# Nanobody design against an acyl-ACP thioesterase

The target is an acyl-ACP thioesterase from the Terrabacteria group.

Target sequence: MYEFNSRVRYSEIDHHGTLTLPALINYFQDCSTFQSEDVGLGTEVLKAEKRAWILSYWQVIAERYPALGERITIGTFPTEFKGLFGNRNFYIKDERGHMIAKAYSVWVFLDTETGRPVRPEEKDIKPYGMGEALDMPYEGRKISLPEETEVLEAFPVRRYHIDTNEHVNNCQYVQMALEFLPADRQFRQIRVEYKKSAVLGDVIYPKRSREEERTVIELCAENGRPYAVVEFK

Starting nanobody, numbered sequentially rather than by an antibody scheme: QVQLVESGGGLVQAGGSLRLSCAASGSDFSEAAMGWYRQAPGKQRELVAAILSDGSTYYADSVKGRFTISRDNAKNTVYLQMNSLKPGDTAVYYCNLITVERRELQEYWGQGTQVTVSS

A model of the two together, with the target as the first chain:
């Protein structure tokens, strides 16, 4: 288990005065990054070993979004490794110790020379420890689409979407998808499937599918294959 | 376009054996990770066995020692040999193929094949 303390910053809020969903995801990604560095399995170590962890899927439950200046604790721990997948939980606690957000994530270990999934060895897993899965929903990695699909206006990938690897940052897919949802809504749950990295110069062809209790945004390439699938509830 | 076709399911008595096959087309099978999942009524789909492109394997604890996954790259086929079958193995079995493109997973599924184990 790894935890760090923070305060919700002005740059991390929207017009509600509370932490945005992309910023919440960034707190989780930072938490796992910090744990990896602290256990000696950080980005530079893995790069030297020609290895990387690839995020494939999120499921995030938010009971509430913390307000500007609120002190929070962000935590993470792996829950299991099965097949080629590593499962990891995340949480945010308020000052009273109540978990106001929880997440489930699925990761794949990659050989960066071949681009192929590989099974992590004991040395790649053991330093993290292991925790029991949090009490939250655990829906499958495949996000089903509602039948009614609406084609939305295409937009290009811009420089501010891109991370240091010249691919669209994981949180930016969620930010892109949110543009097609009501601005006054705060969602209790999102699920994200990461399907294909987009790069500078790619054009995103978004689609929106709706059911009574959920909206799914597909961020697609011109040929209709999704870069990411984002479900909002 | 990747297509996965499962076969070999059916009805078998407890203690019996079945061999599932999954034929893949439209992908470089030699670079893929392949797996078998199962889903019993009212339950979530669970990973049963996986085999990576380097030949390394994984088995769920519930099937270790009884099930064997293998692949034949020349036939673009992955197999699941299921021995000492129990009623609790009753489920729809799905073939799964995973490749990586631009450091993201591309995951494909077959339509499923029913396995029913009678007591």
């Amino acid at each position: 288990m790894y935890e760090f303390n923070s305060r919700v910053r002005y740059s991390e809020i929207d017009h509600h005065g509370t932490l945005t969903l992309p910023a919440l995801i960034n707190y989780f990604q930072d938490c796992s990054t910090f744990q990896s560095e602290d256990v000696g399995l950080g980005t530079e170590v893995l790069k030297a070993e020609k290895r990387a962890w690839i995020l494939s899927y999120w499921q995030v439950i938010a009971e509430r979004y913390p307000a500007l200046g609120e002190r929070i604790t962000i935590g993470t721990f792996p829950t299991e490794f099965k097949g080629l997948f590593g499962n990891r939980n995340f949480y945010i606690k308020d000052e009273r110790g109540h978990m106001i957000a929880k997440a489930y994530s699925v990761w794949v270990f990659l050989d960066t020379e071949t681009g192929r999934p590989v099974r992590p060895e004991e040395k790649d897993i053991k330093p993290y420890g292991m925790g029991e899965a949090l009490d939250m929903p655990y829906e499958g990695r495949k996000i089903s689409l509602p039948e009614e699909t609406e084609v939305l206006e295409a937009f290009p990938v811009r420089r501010y979407h891109i991370d240091t690897n010249e691919h669209v940052n994981n949180c930016q897919y969620v930010q892109m998808a949110l543009e097609f949802l009501p601005a006054d809504r705060q969602f209790r749950q999102i699920r994200v499937e990461y399907k294909k990295s987009a790069v500078l110069g790619d054009v995103i062809y978004p689609k929106r599918s709706r059911e009574e209790e959920r909206t799914v945004i597909e961020l697609c390439a011109e040929n209709g294959r999704p870069y990411a699938v984002v479900e909002f509830k | 376009q990747v297509q996965l076709v499962e076969s070999g399911g059916g009805l078998v008595q407890a203690g019996g054996s079945l061999r599932l096959s999954c034929a893949a087309s439209g992908s470089d099978f030699s670079e893929a990770a392949m797996g078998w999942y199962r889903q019993a009524p009212g339950k979530q789909r669970e990973l049963v066995a996986a085999i990576l492109s380097d030949g390394s394997t994984y088995y769920a604890d519930s099937v270790k020692g009884r099930f064997t996954i293998s692949r034949d790259n020349a036939k673009n086929t992955v197999y699941l040999q299921m021995n000492s079958l129990k009623p609790g193995d009753t489920a729809v079995y799905y073939c799964n193929l995973i490749t990586v493109e631009r450091r993201e997973l591309q995951e494909y599924w077959g339509q499923g094949t029913q396995v029913t184990v009678s007591s």

All structures and binding changes described here are a model's predictions, not measurements.

## CDR3 and position 56 of CDR2

Trial 1 makes Q106->D in the binder's CDR3, and the predicted effect is neutral. Q106 hydrogen-bonds to target R225 and to the backbone of target K195. The shorter, charged aspartate forms a salt bridge with R225 but gives up the backbone bond. Nearby, binder R102 and E104 stop packing against target K196 and K195, respectively, and binder E107 comes close to the like-charged target E193. The gains and losses appear to cancel, and the starting design remains the incumbent.

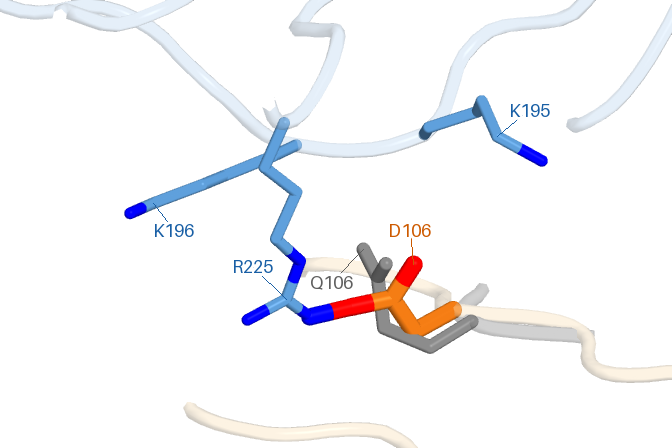
Q106->D beside target K195, K196 and R225, with the old side chain in gray, the new one in orange and target residues in blue. Only one of the repeated predictions is pictured each time, with dashes for its possible hydrogen bonds; only those that persist from model to model count as bonds in the text.

Trial 2 tries S56->R in CDR2 and is expected to give a weaker binder. The binder's serine only grazes target R119. With arginine, the model cannot place the nanobody reliably, so there are no new contacts to interpret. A long, positive side chain next to R119 could bring repulsion or crowding, though that is an inference. The serine stays.

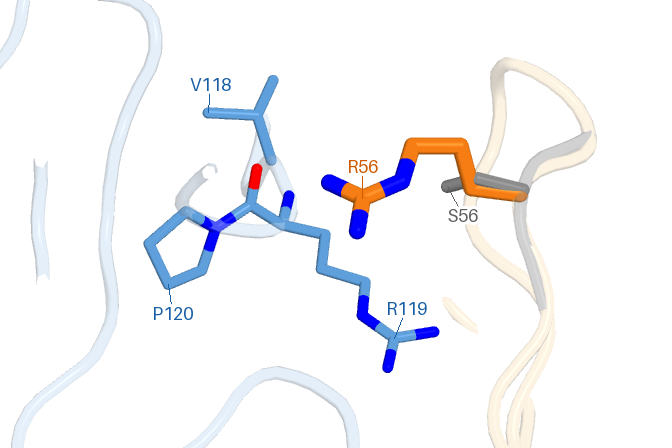
S56->R, overlaid on the earlier design's pose, with target V118, R119 and P120.

In trial 3, the CDR3 mutation I98->N has a positive predicted effect. Isoleucine rests against target F85, whereas asparagine rests against the neighboring L84. The contacts do not explain why a polar residue is preferred beside two hydrophobic ones, as no new hydrogen bond to the target appears. This variant becomes the incumbent.

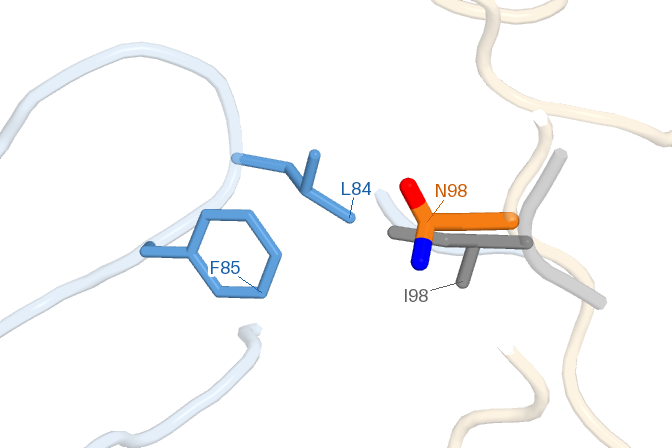
I98->N with target L84 and F85.

Trial 4 introduces E104->A, also in CDR3, and the result is expected to be a stronger binder. The glutamate lies along target Y194, K195, K196 and S197 and hydrogen-bonds to S197. Alanine keeps only the packing against the two lysines, but its neighbors gain: binder R102 forms a backbone-to-backbone hydrogen bond with target S197, and binder V100 reaches target I54.

Despite the nearby lysines, the glutamate makes no salt bridge. Removing it plausibly lets the loop settle closer and avoids the cost of partly burying an unpaired charge. A104 is carried forward.

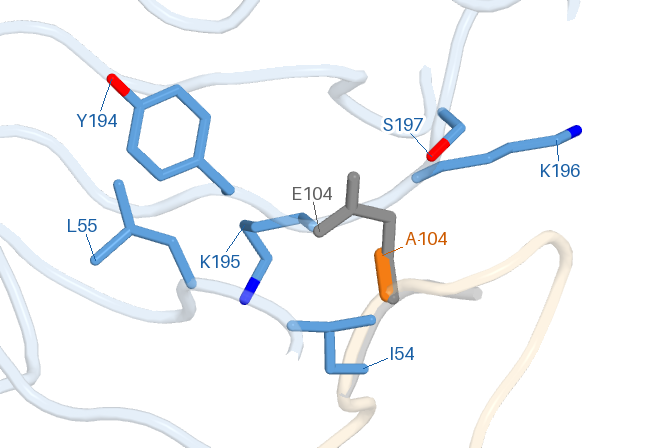
E104->A with target I54, L55 and the stretch from Y194 to S197.

## CDR2 and the surface around target L84

Trial 5 makes L52->N in the binder's CDR2, and the predicted effect is strongly negative. Leucine packs against target L84, V118 and R119, while asparagine retains only V118. The two side chains are similar in size, but the amide is polar and gains no hydrogen bond to the target. This suggests that the site depends on nonpolar contact spanning L84 and the V118–R119 loop. The incumbent keeps L52.

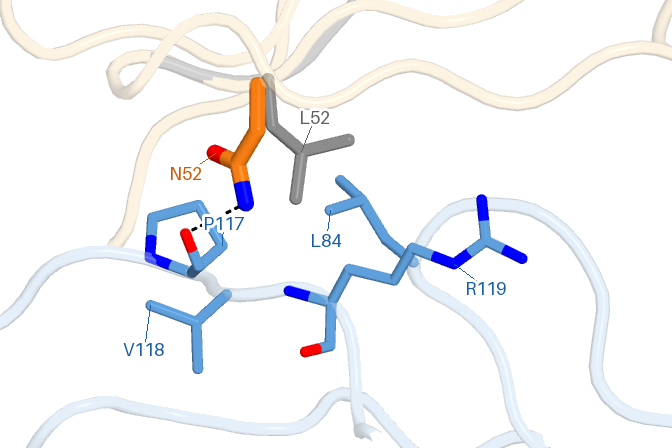
L52->N with target L84, P117, V118 and R119.

Trial 6 combines L52->I and S53->R in CDR2 with L105->Y and Y108->W in CDR3. The variant is expected to be a much weaker binder, and its position on the target is uncertain.

In the incumbent, L52 covers the patch just described and L105 packs against target F85 and V108. Binder S53 lightly brushes target R116 and P117, and binder Y108 has no consistent partner. The mutations thus reshape two hydrophobic contacts and put a positive charge near target R116. Any of these could matter, and none is kept.

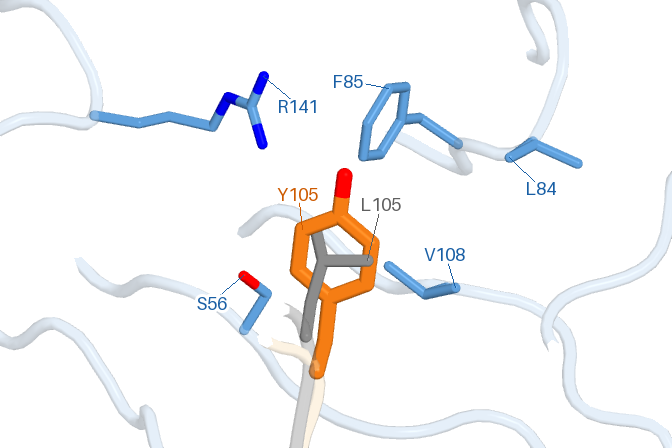
L105->Y with target S56, L84, F85, V108 and R141.

Trial 7 pairs Y58->F in CDR2 with L105->F in CDR3, for a strongly negative predicted effect. F58 preserves the tyrosine's packing against target K82, G83 and R119. F105 keeps the leucine's contacts with target F85 and V108 and adds L84 and P117, while binder V100 loses target I54.

The larger ring at 105 may displace part of CDR3, in which case its extra contacts come at the cost of fit. Neither mutation is tested alone, however, so the cause remains open. The incumbent is unchanged.

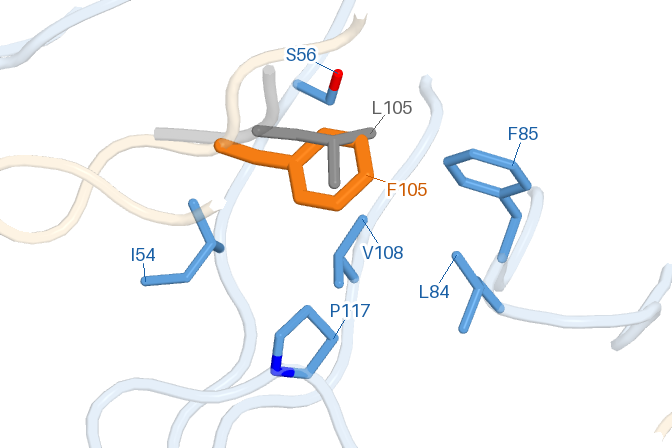
L105->F with target I54, S56, L84, F85, V108 and P117.

With Y58->D alone, trial 8 leaves predicted binding about the same. Aspartate loses the tyrosine's contact with target K82 but still packs against G83 and R119, adding a hydrogen bond to the G83 backbone and a salt bridge to R119. These polar interactions seem to compensate for the missing ring. Such tolerance at 58 also makes L105->F the likelier cause in trial 7, without proving it. Y58 stays.

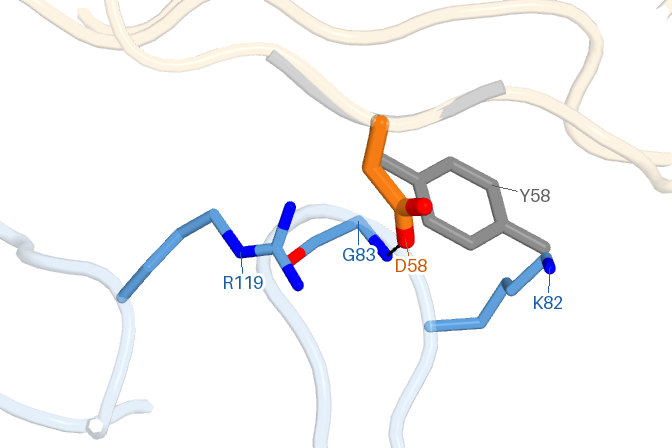
Y58->D with target K82, G83 and R119.

Trial 9 brings together A33->K in CDR1 and L52->M in CDR2, and is expected to yield a far weaker binder. Binder A33 packs against target L84, whereas lysine makes only glancing contact with L84 and P117. Methionine holds on to target L84 and R119 but loses V118. The hydrogen bond from framework Y37 to target R141 also disappears.

Both mutations loosen packing on the same hydrophobic patch, and lysine brings a charge to it. Their shares of the loss cannot be separated, and both are dropped.

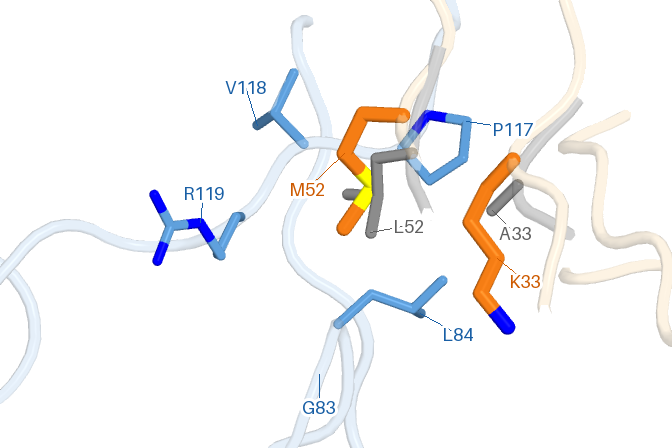
L52->M and A33->K with target G83, L84, P117, V118 and R119.

Trial 10 rewrites CDR2 with L52->P, S53->R, T57->S and Y58->N. The predicted effect is negative and large. Proline only skims target L84 and P117, in place of the leucine's broad packing. N58 keeps target R119 but loses K82 and G83, and S57 lacks even the threonine's faint contact with R119. R53 presses against the like-charged target R116, although binder D54 gains a salt bridge to that residue.

Elsewhere, binder Y37 and V100 lose target R141 and I54, respectively. The reduced packing at 52 echoes trial 5, but this trial cannot isolate it. The incumbent stands.

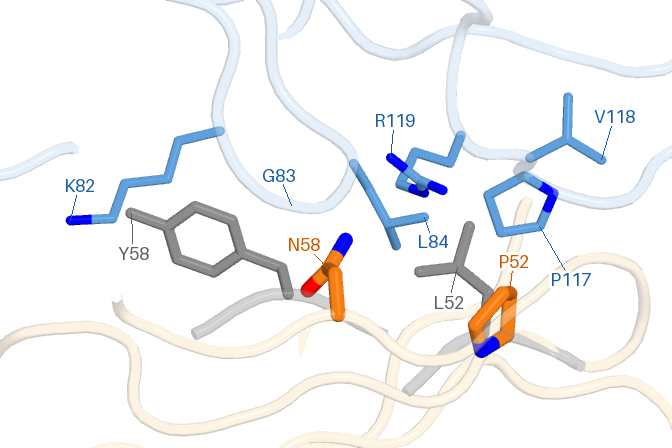
Y58->N and L52->P with target K82, G83, L84, P117, V118 and R119.

## The CDR3 tip, CDR1 and the target's R116–R119 stretch

Trial 11 couples L52->F in CDR2 with R103->W in CDR3, and the variant is expected to be a stronger binder. Phenylalanine keeps the leucine's contacts with target L84, V118 and R119 and adds P117. At the CDR3 tip, arginine packs only against target I54, while tryptophan spreads across target A52, I54, L110 and H167.

Both rings extend coverage of largely nonpolar surfaces, a plausible source of the gain, although neither can be credited alone. Binder Y37 again loses its hydrogen bond to target R141, which therefore seems dispensable. F52 and W103 both enter the incumbent.

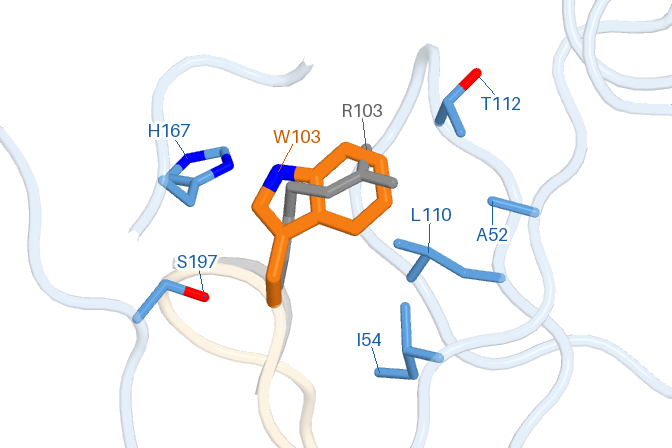
R103->W with target A52, I54, L110, T112, H167 and S197.

Trial 12 reverses a charge in CDR1 with E31->K, and the predicted effect is neutral. Glutamate packs against target R116 and forms a salt bridge with it. Lysine keeps only the packing. The bridge apparently contributes little, perhaps because water competes for these charges and a flexible lysine can turn its tip away from the arginine. The incumbent retains E31.

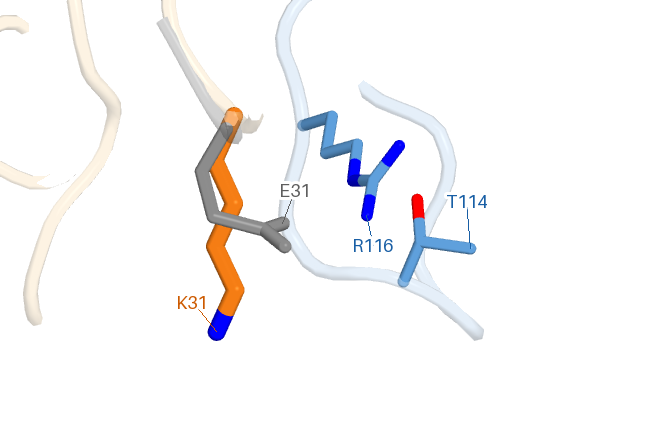
E31->K with target T114 and R116.

In trial 13, R102->N in CDR3 is expected to bind about as well as the incumbent. Asparagine preserves the packing against target K196 and the backbone-to-backbone bond with S197. It loses the arginine's other hydrogen bonds to S197 and its salt bridge to D202, but also removes a positive charge beside K196. Binder A33 and W103 lose contact with target L84 and A52, respectively.

Relief of repulsion may offset these losses, or the backbone pairing may be what counts most here. R102 stays.

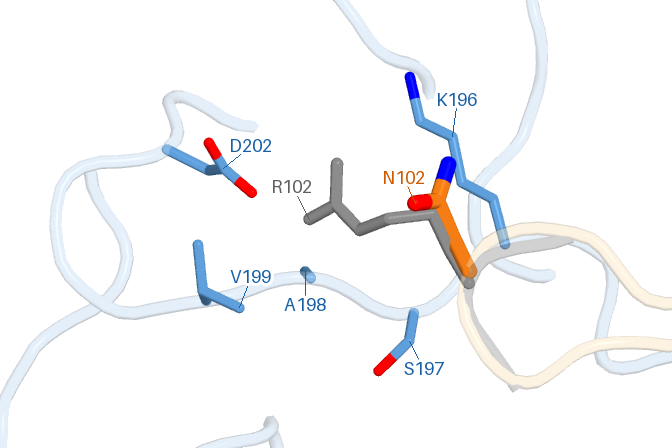
R102->N with target K196, S197, A198, V199 and D202.

Trial 14 combines A33->R in CDR1, S53->M and S56->H in CDR2, and N98->D in CDR3. A much weaker binder is expected, and the model finds no dependable pose. In the incumbent, A33 and N98 both pack against target L84, while S53 and S56 lie loosely beside target R116 and R119, respectively.

Placing two charges next to L84 may be costly, which would fit the lysine at 33 in trial 9. Enlarging the two serines could also crowd the interface. None of the mutations is retained.

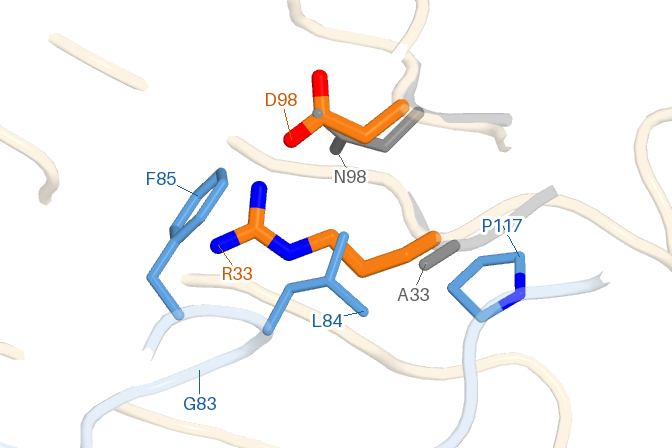
A33->R and N98->D with target G83, L84, F85 and P117.

Trial 15 makes D28->A, E31->K and A33->V in CDR1, along with T57->Y in CDR2. The predicted effect is positive. Valine keeps the alanine's contact with target L84 and adds P117. K31 again packs against target R116 without a salt bridge, and position 28 has no consistent target contact before or after. Y57 keeps the threonine's backbone hydrogen bond to target R119, and binder S56 now packs against that arginine too.

Since E31->K is neutral alone, the gain probably comes from the other mutations. A slightly larger nonpolar residue at 33 is an appealing explanation, but it is not isolated. All four are carried forward.

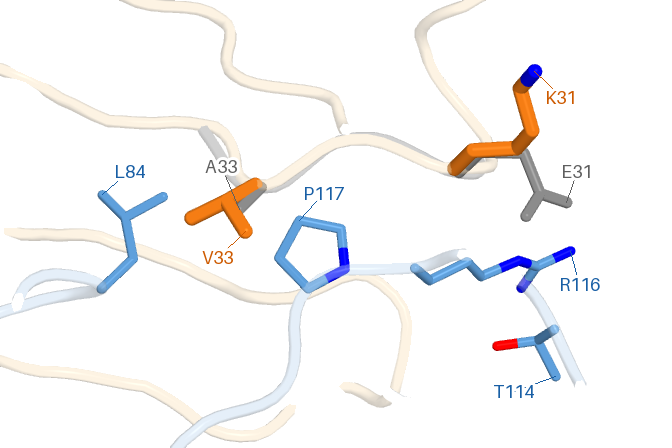
E31->K and A33->V with target L84, T114, R116 and P117.

## The interface as a whole

The best design overall comes from trial 15 and carries D28->A, E31->K, A33->V, L52->F, T57->Y, I98->N, R103->W and E104->A. Its interface is modelled with confidence, and it is expected to be a much stronger binder than the starting nanobody.

Final sequence: QVQLVESGGGLVQAGGSLRLSCAASGSAFSKAVMGWYRQAPGKQRELVAAIFSDGSYYYADSVKGRFTISRDNAKNTVYLQMNSLKPGDTAVYYCNLNTVERWALQEYWGQGTQVTVSS

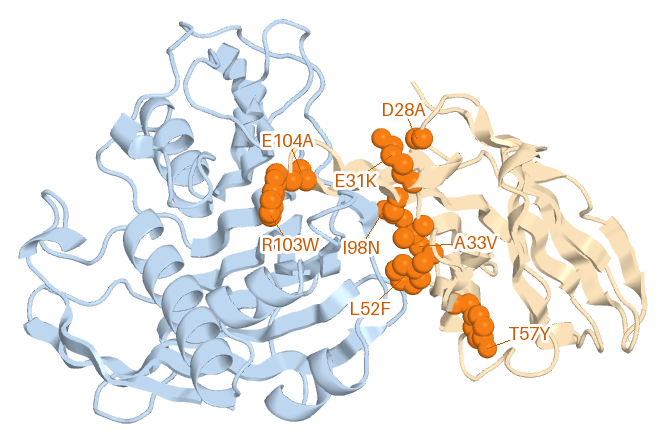
The final complex, with the target in pale blue, the binder in pale orange and side chains that differ from the start as orange spheres.

The predictions favor close nonpolar packing on two target surfaces. The patch of L84, P117, V118 and the R119 side chain takes leucine or phenylalanine at binder position 52, alanine or valine at 33, and asparagine at its edge at 98. The surface around target A52, I54, L110 and H167 takes tryptophan at binder 103, with V100 alongside. A small residue at 104 appears to help CDR3 pair its backbone with target S197, and leucine at 105 remains the best-supported choice against target F85 and V108.

Salt bridges look less important, since adding one at binder 58 or 106, or removing one at 31 or 102, barely shifts predicted binding. The clearest mutations to avoid are asparagine at binder 52 and arginine at binder 56. Long positive residues at 33, bulky residues at 53 and aromatics at 105 also warrant caution, though they appear only in combinations predicted to bind much more weakly.